Mutating a nanobody against the HPt domain-containing protein of Puccinia striiformis

Target sequence: MSLWKVSKRQTESDHNPLSFVALQVLDTVVLTGLVQKFGESRLEEFIEGYRTRSINTIRAMEELLGDLERLAAEAKYLRGWAARLGATRVHALCTQIMVQSRSNPLNHEQDQIGAKVMLLYRQNARANQLLQQVLASRRGQ

Starting nanobody, numbered sequentially along the chain: QLQLVESGGGLVQAGGSMRLSCAASRNLGLGTLGWHRQAPGKQRELVAKIKLGSTDYADSVKGRFTISRDNTKNTVYLQMNSLKVEDTAVYYCAAKRFSDGEEYWGQGTQVTVSS

Co-folded model of the target and the binder:
Amino acid sequence: MSLWKVSKRQTESDHNPLSFVALQVLDTVVLTGLVQKFGESRLEEFIEGYRTRSINTIRAMEELLGDLERLAAEAKYLRGWAARLGATRVHALCTQIMVQSRSNPLNHEQDQIGAKVMLLYRQNARANQLLQQVLASRRGQ
Amino acid sequence: QLQLVESGGGLVQAGGSMRLSCAASRNLGLGTLGWHRQAPGKQRELVAKIKLGSTDYADSVKGRFTISRDNTKNTVYLQMNSLKVEDTAVYYCAAKRFSDGEEYWGQGTQVTVSS
């Protein structure tokens, strides 16, 4: 039994806009462009750099719902890396977080920002999983 | 590490009101924040919880207690109205961090409701 269960139903009220679901998780055309520009040997460096930076950035964002200026800055930083690697859903979520954080949001809108950070954890994990699959596929060749 | 410190407890007459505060050393805006209580000889029970804008309450306190939080102050509150003698307990602030599920507990603050 969870100590966090009350005697009645639990409710999640952090539904998010679904505008990003039409996007692919990873745009591999962007990765082809990276290889063309920097060579195959640098791909692992970019992918591992993204993994480390994205994980650390999102973890920092978890503590910034009380400091929306800094939250927006972290989202902007991750958005740049997401664009570089073709992580299009991460890019879209970061854009939404930046815009909402700088709009002087009301309390319920701030809860929506928090829900987007929760979704960002999920979508970034999916992006990193696919990036690792790309590396594994290329090593097998 | 994350620290939780309760304040605002004390003695109050039945029918009265009291507000508990819990200061956190870090922002837990994504986490589940809550108040638990333990009356003498009884098991600790969840009284109220909040996650983002979603709140939930034990049936015994619905309509009388309100949980809220202020992210800029890293503080969660429990407003207790229409207090009853059976609300007498040690009240604990608790948090569950979203990213790893780690649980944190305050030291507790005594609330005593006299008839």
């Amino acid at each position: 039994m969870s100590l966090w269960k009350v005697s009645k139903r639990q409710t999640e009220s952090d539904h998010n806009p679904l505008s990003f679901v039409a996007l692919q998780v990873l745009d591999t055309v962007v990765l082809t462009g990276l290889v063309q520009k920097f060579g195959e040997s640098r791909l692992e460096e970019f992918i591992e750099g993204y993994r480390t930076r994205s994980i650390n950035t999102i973890r920092a964002m978890e503590e910034l719902l009380g400091d929306l200026e800094r939250l927006a800055a972290e989202a902007k930083y991750l958005r740049g890396w997401a664009a570089r690697l073709g992580a299009t859903r991460v890019h879209a979520l970061c854009t939404q977080i930046m815009v909402q954080s700088r709009s002087n949001p009301l309390n319920h809108e701030q809860d929506q920002i928090g829900a987007k950070v929760m979704l960002l954890y999920r979508q970034n994990a999916r992006a990193n999983q696919l990036l690792q699959q790309v590396l594994a596929s290329r090593r097998g060749q | 590490q994350l620290q939780l410190v309760e304040s605002g407890g004390g003695l109050v007459q039945a029918g009265g009101s009291m507000r508990l505060s819990c200061a956190a050393s870090r922002n837990l805006g994504l986490g589940t924040l809550g108040w638990h209580r333990q009356a003498p000889g009884k098991q600790r029970e969840l009284v109220a919880k909040i996650k983002l804008g979603s709140t939930d309450y034990a049936d015994s306190v619905k309509g009388r207690f309100t949980i809220s939080r202020d992210n800029t102050k890293n503080t969660v509150y429990l407003q207790m109205n229409s207090l009853k003698v059976e609300d007498t307990a040690v009240y604990y602030c608790a948090a569950k961090r979203f990213s790893d599920g780690e649980e944190y507990w305050g030291q507790g603050t005594q609330v005593t409701v006299s008839s």

Binding has not been measured, and every structure and outcome here is a computed prediction.

1. In the starting binder, our first baseline, Arg97 of CDR3 rests on target Glu62 and forms a salt bridge with Glu63, while the binder's Ser54 in CDR2 has no steady contact. What does S54T/R97N do? The mutant comes out far behind in the prediction and cannot be placed reliably on the target. Losing a positive charge beside two glutamates is a plausible cause, though the two mutations are not tested separately.

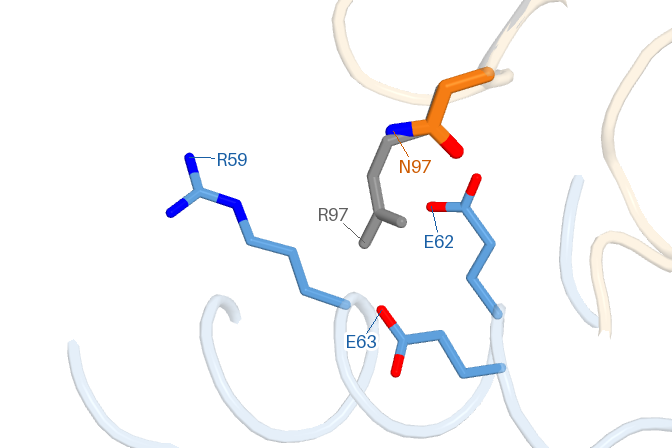
R97N beside target Arg59, Glu62 and Glu63, with the old side chain gray, the new one orange and target residues blue. In every panel, a dashed line is a polar contact in that particular model; the text follows the consensus of the predictions, so the two can differ.

2. The backbone of binder Gly53 hydrogen-bonds to target Asp111. How does G53R/S54R fare, with arginines here and at the uninvolved position next door? The modelled interaction gets weaker, and no dependable binding geometry emerges. An acidic neighbor might seem to invite arginine, but the loop may need glycine's backbone freedom or lack room for two long side chains.

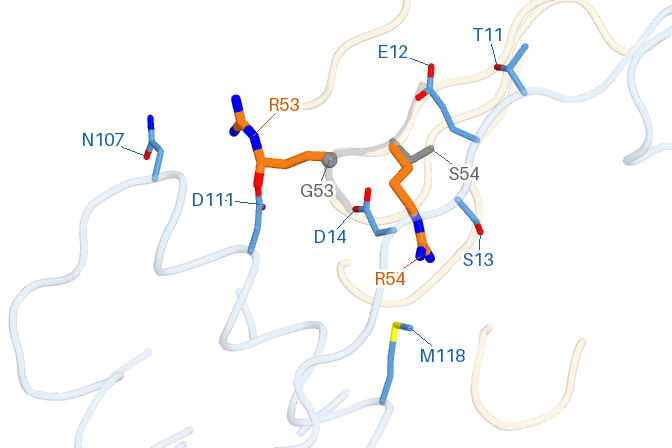
G53R/S54R, shown with target residues including Glu12, Asp14, Asp111 and Met118.

3. Binder Leu52 in CDR2 lies against a target helix, touching Asp111, Gly114, Ala115 and Met118. What follows from L52F? The prediction puts this mutant far behind the baseline, with its position on the target uncertain. The small glycine and alanine probably leave a shallow hollow that accepts leucine more readily than a large, rigid ring.

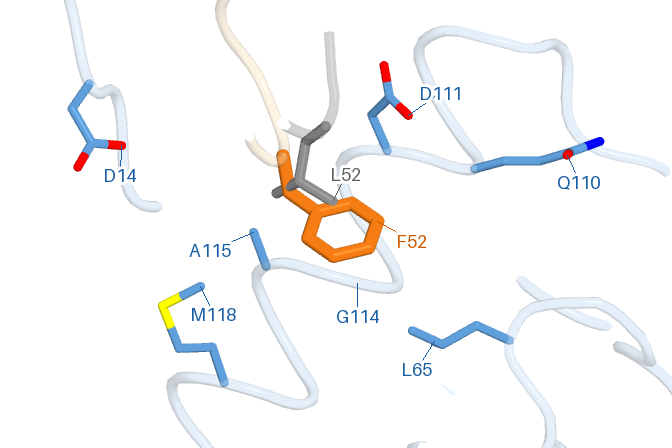
L52F with target residues including Asp111, Gly114, Ala115 and Met118.

4. At the base of CDR3, binder Ala94 touches target Trp4. How does A94V compare? It comes out behind in the prediction. The binder shifts, and its valine makes no steady contact with the target, which suggests that the space beside the tryptophan suits a methyl group better than a branched side chain.

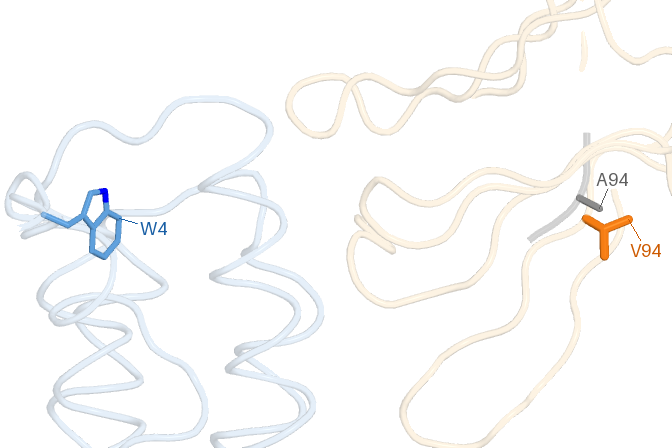
A94V beside target Trp4.

5. Binder Lys51 in CDR2 leans on target Met118, and binder Ala95 in CDR3 only grazes target Trp4. What is the effect of K51Q/A95K? The modelled interaction gets stronger, and both mutations enter the baseline. Gln51 keeps the methionine contact, Lys95 brushes target Trp4 and Glu63, and binder Arg26 loses its salt bridge to Glu63. Removing a charge from beside methionine could help, as could adding one near glutamate, but this mutant cannot tell the two apart.

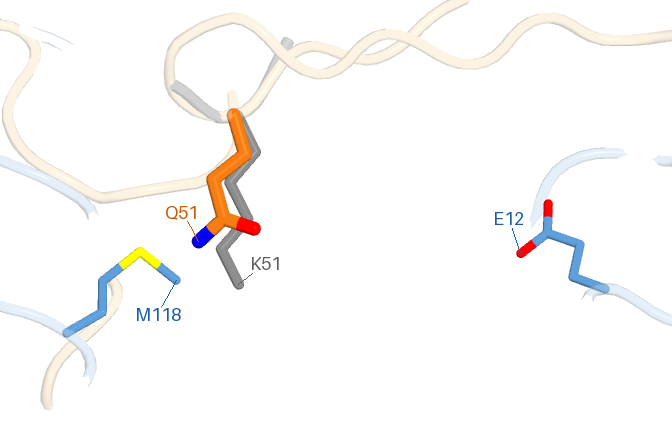
K51Q with target Glu12 and Met118.

6. Binder Leu33 in CDR1 is in marginal contact with target Trp4, while binder Leu52 covers the target helix from Asp111 to Met118. Where does L33K/L52V land? It falls behind the baseline in the prediction. Both new side chains keep the old partners, but binder Gly53 loses its hydrogen bond to target Asp111, which now pairs with binder Arg69. Binder Asp59 also meets target Lys8. The shorter valine may seat CDR2 differently, although replacing hydrophobic Leu33 with a charge could equally be responsible.

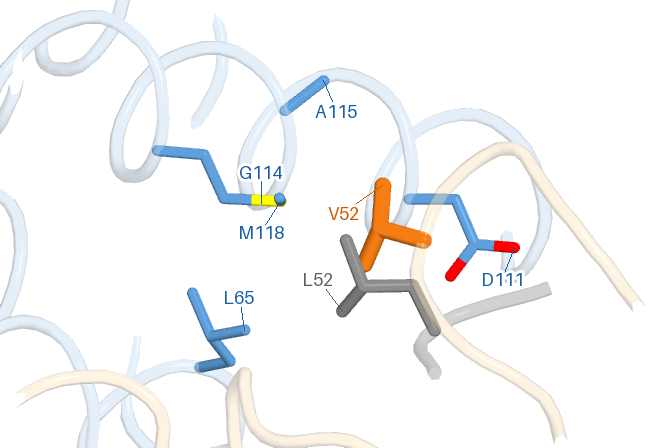
L52V with target Leu65, Asp111, Gly114, Ala115 and Met118.

7. Binder Leu30 in CDR1 sits among target Glu62, Leu65, Gly114, Val117 and Met118. What happens with L30F? The modelled interaction gets much stronger, and the mutation is carried forward. Phe30 gives up Met118 but reaches target Leu64 and Leu71, and its backbone hydrogen-bonds to that of Glu62. Binder Arg97 also regains its hold on target Glu62 and Glu63, while coming close to Arg59. The ring appears to fill a largely hydrophobic pocket between helices more completely than leucine does.

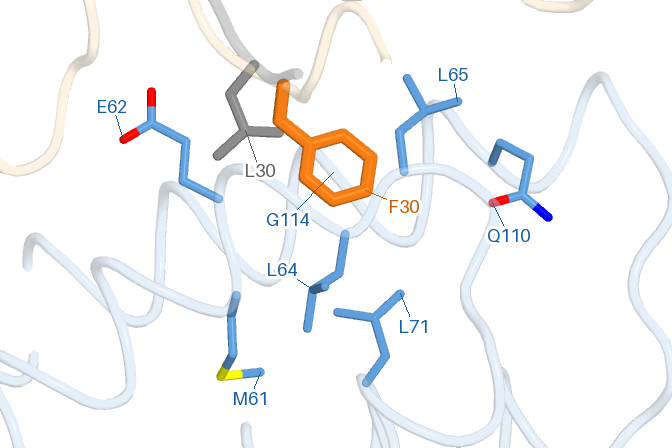
L30F among target residues including Glu62, Leu64, Leu65, Leu71 and Gly114.

8. Binder Thr55 in CDR2 has no steady contact with the target. What does T55A bring? The mutant ends up far behind in the prediction. Ala55 has no steady contact either, yet binder Phe30 loses its backbone hydrogen bond to target Glu62 and its contacts with Leu64 and Leu71. Nothing at the mutated site explains this directly. Threonine may support the fold that positions the binding loops.

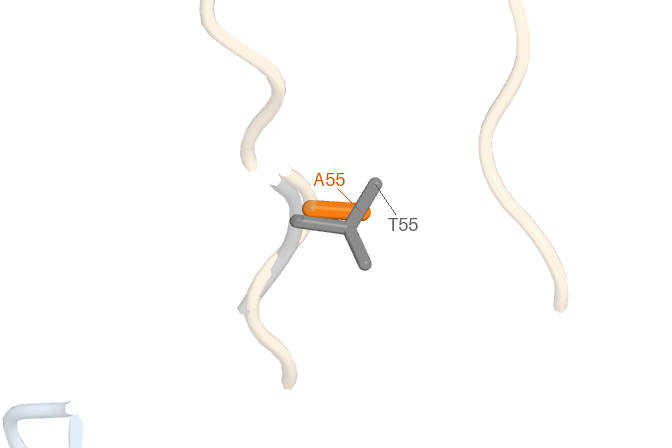
T55A, with the old binder laid onto the new pose and no target residue near enough to draw.

9. Binder Arg97 touches target Glu62 and bridges to Glu63, but also lies against the target's positively charged Arg59. How does R97K perform? It comes out ahead in the prediction and becomes the baseline. Lys97 contacts both glutamates and keeps the salt bridge without crowding Arg59, which binder Asp100 now touches. Lysine seems to preserve the useful attraction while easing the repulsion between like charges.

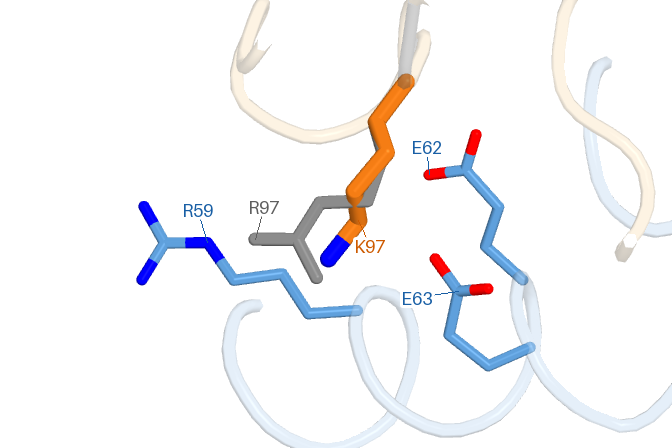
R97K with target Arg59, Glu62 and Glu63, the old binder laid onto the new pose.

10. Binder Phe30 occupies the pocket that includes target Leu64, Leu65, Leu71 and Val117, and binder Gln51 rests on target Met118. What comes of F30V/Q51H? The modelled interaction gets much weaker. His51 still touches the methionine, and Val30 keeps its backbone hydrogen bond, but it contacts only target Glu62 and Gly114. Binder Lys97 loses its salt bridge and other packing slips, despite a new hydrogen bond from binder Asn71 to target Gln110. An underfilled pocket is the likeliest cause, though histidine may contribute.

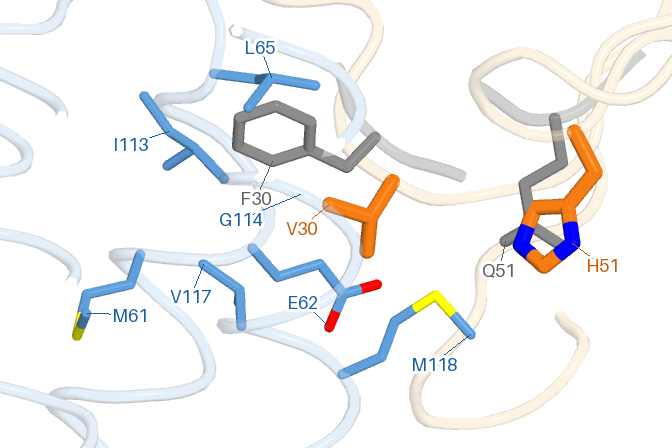
F30V/Q51H with target residues including Glu62, Leu65, Gly114, Val117 and Met118.

11. In the current baseline, binder Lys95 forms a salt bridge with target Glu63. What happens when K95A restores the starting residue? The prediction leaves this mutant far behind, without a reliable placement on the target. Because Gln51 stays, the comparison isolates Lys95 and indicates that it matters in this background, probably through its charge pairing. Whether K51Q helps on its own remains unknown.

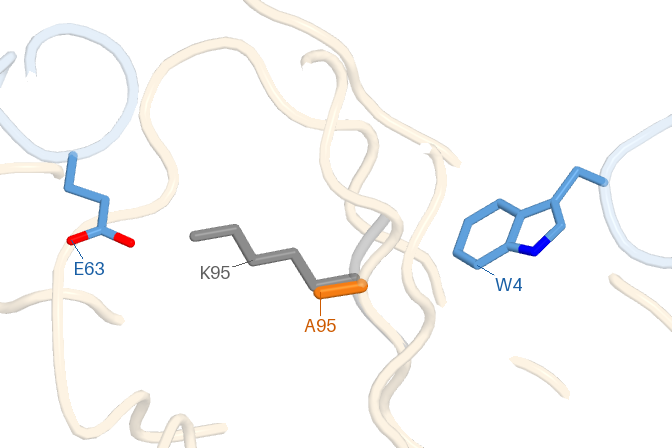
K95A with target Trp4 and Glu63.

12. Binder Asp100 in CDR3 lies against target Arg59 and forms a salt bridge with it. What does D100L change? The result is a weaker modelled interaction. Leu100 still touches the arginine but cannot pair with its charge, so the acidic group seems to supply something that packing alone does not.

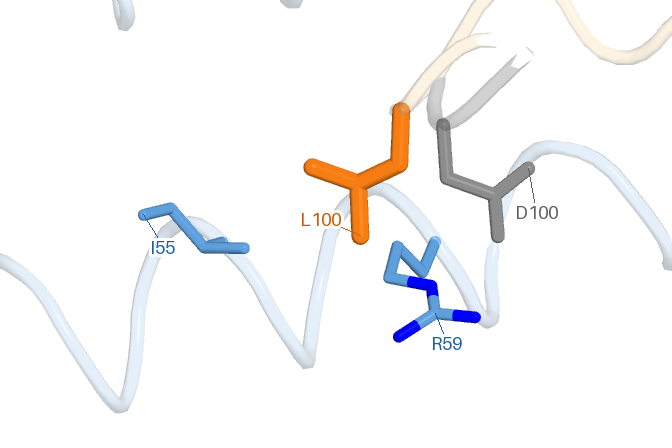
D100L beside target Ile55 and Arg59.

13. Binder Asn27 in CDR1 touches target Leu65 and hydrogen-bonds to its backbone. How does N27F turn out? It trails the baseline in the prediction. Phe27 lies farther along the target chain, on Gly66 and Asp67, and the hydrogen bond is gone. Those residues offer a ring little hydrophobic surface, probably too little to repay the loss.

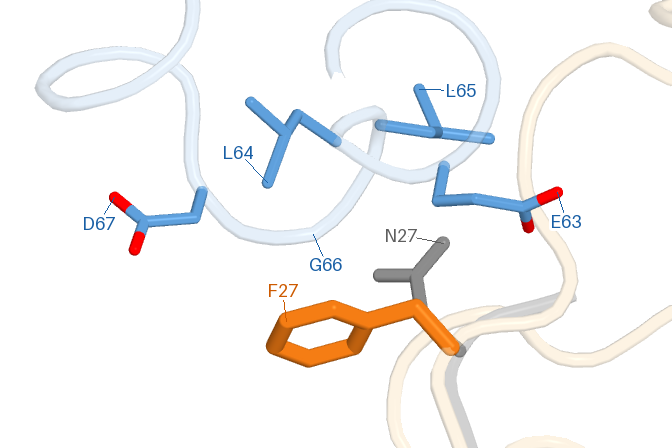
N27F along target Glu63, Leu64, Leu65, Gly66 and Asp67.

14. Binder Lys95 pairs with target Glu63, while binder Phe98 in CDR3 nestles against target Glu62, Val117, Met118 and Tyr121 and hydrogen-bonds through its backbone to Glu62. What is the result of K95W/F98H? The modelled interaction gets far weaker, and the arrangement of the complex becomes uncertain. Losing Lys95 could be enough, as K95A suggests, so any cost of a smaller, more polar ring at position 98 cannot be read separately.

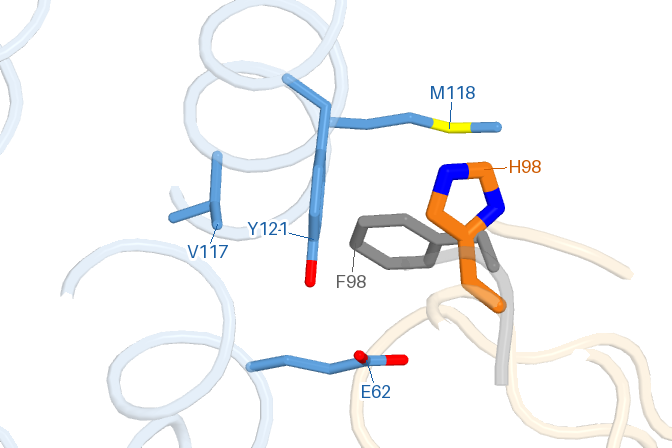
F98H with target Glu62, Val117, Met118 and Tyr121.

15. Binder Phe30 contacts target Glu62, Leu64, Leu65, Leu71, Gly114 and Val117. How does the polar replacement F30Q do? It comes out far behind in the prediction. Gln30 keeps the backbone bond to Glu62 and adds a hydrogen bond to the backbone of target Met61, but lies against only Glu62 and Leu65. Elsewhere, binder Arg69 gains a salt bridge to target Asp111, and binder Asp100 no longer rests on target Arg59. The new polar contacts apparently cannot replace a buried ring.

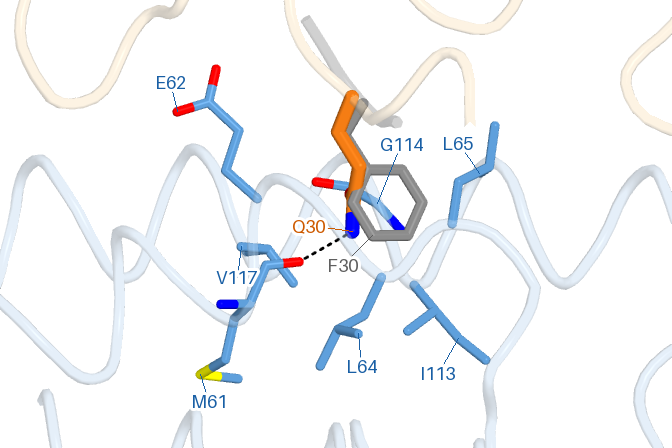
F30Q among target residues including Met61, Glu62, Leu64, Leu65 and Val117.

16. Binder Ser99 in CDR3 touches target Arg59 and Tyr121 and hydrogen-bonds to Glu62 through both backbone and side chain. What does S99H do? The modelled interaction weakens sharply. His99 gains a hydrogen bond to Arg59 but loses the side-chain bond to Glu62. In the binder's CDR1, Asn27 and Phe30 also lose their hydrogen bonds to the target backbone. The bulkier side chain may nudge the binder out of a close fit that serine allows.

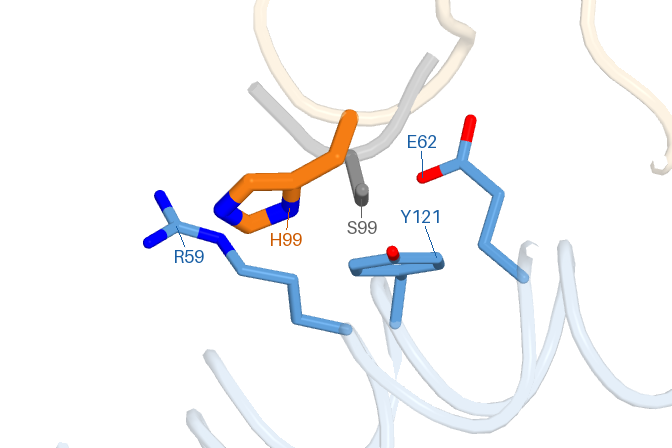
S99H with target Arg59, Glu62 and Tyr121.

The best design overall is mutant 9, which carries L30F/K51Q/A95K/R97K. It comes out far ahead of the starting nanobody in the prediction, and its interface is modelled with confidence.

Final sequence: QLQLVESGGGLVQAGGSMRLSCAASRNLGFGTLGWHRQAPGKQRELVAKIQLGSTDYADSVKGRFTISRDNTKNTVYLQMNSLKVEDTAVYYCAKKKFSDGEEYWGQGTQVTVSS

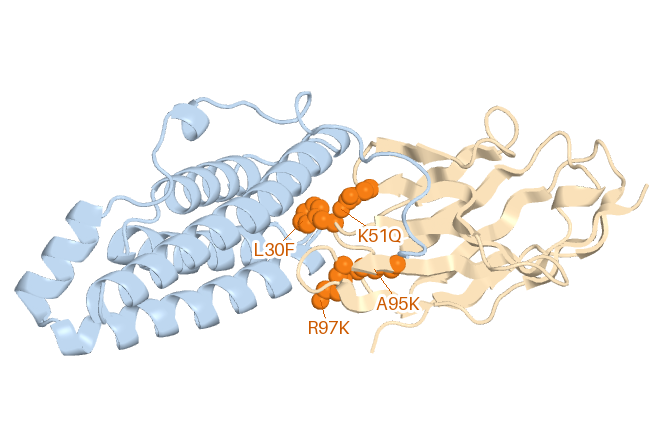
The whole final complex, with the target pale blue, the binder pale orange and the side chains that differ from the start as orange spheres.

Against this target, the predictions favor a large hydrophobic ring at binder position 30, in the pocket lined by target Leu64, Leu65, Leu71 and Val117. They also favor matched charges in CDR3, with lysines at 95 and 97 facing target Glu63 and aspartate at 100 facing target Arg59. Small polar side chains suit binder positions 27 and 99, where asparagine bonds to the target's Leu65 backbone and serine to its Glu62. The best design also keeps Leu52 and Gly53 against the target helix bearing Asp111, Phe98 against target Met118 and Tyr121, and Ala94 beside target Trp4.

The predictions disfavor added bulk at binder positions 27, 52, 94 and 99, a smaller or polar residue at 30, and loss of charge at 95 or 100. They also favor keeping binder Thr55, even though it has no steady contact with the target.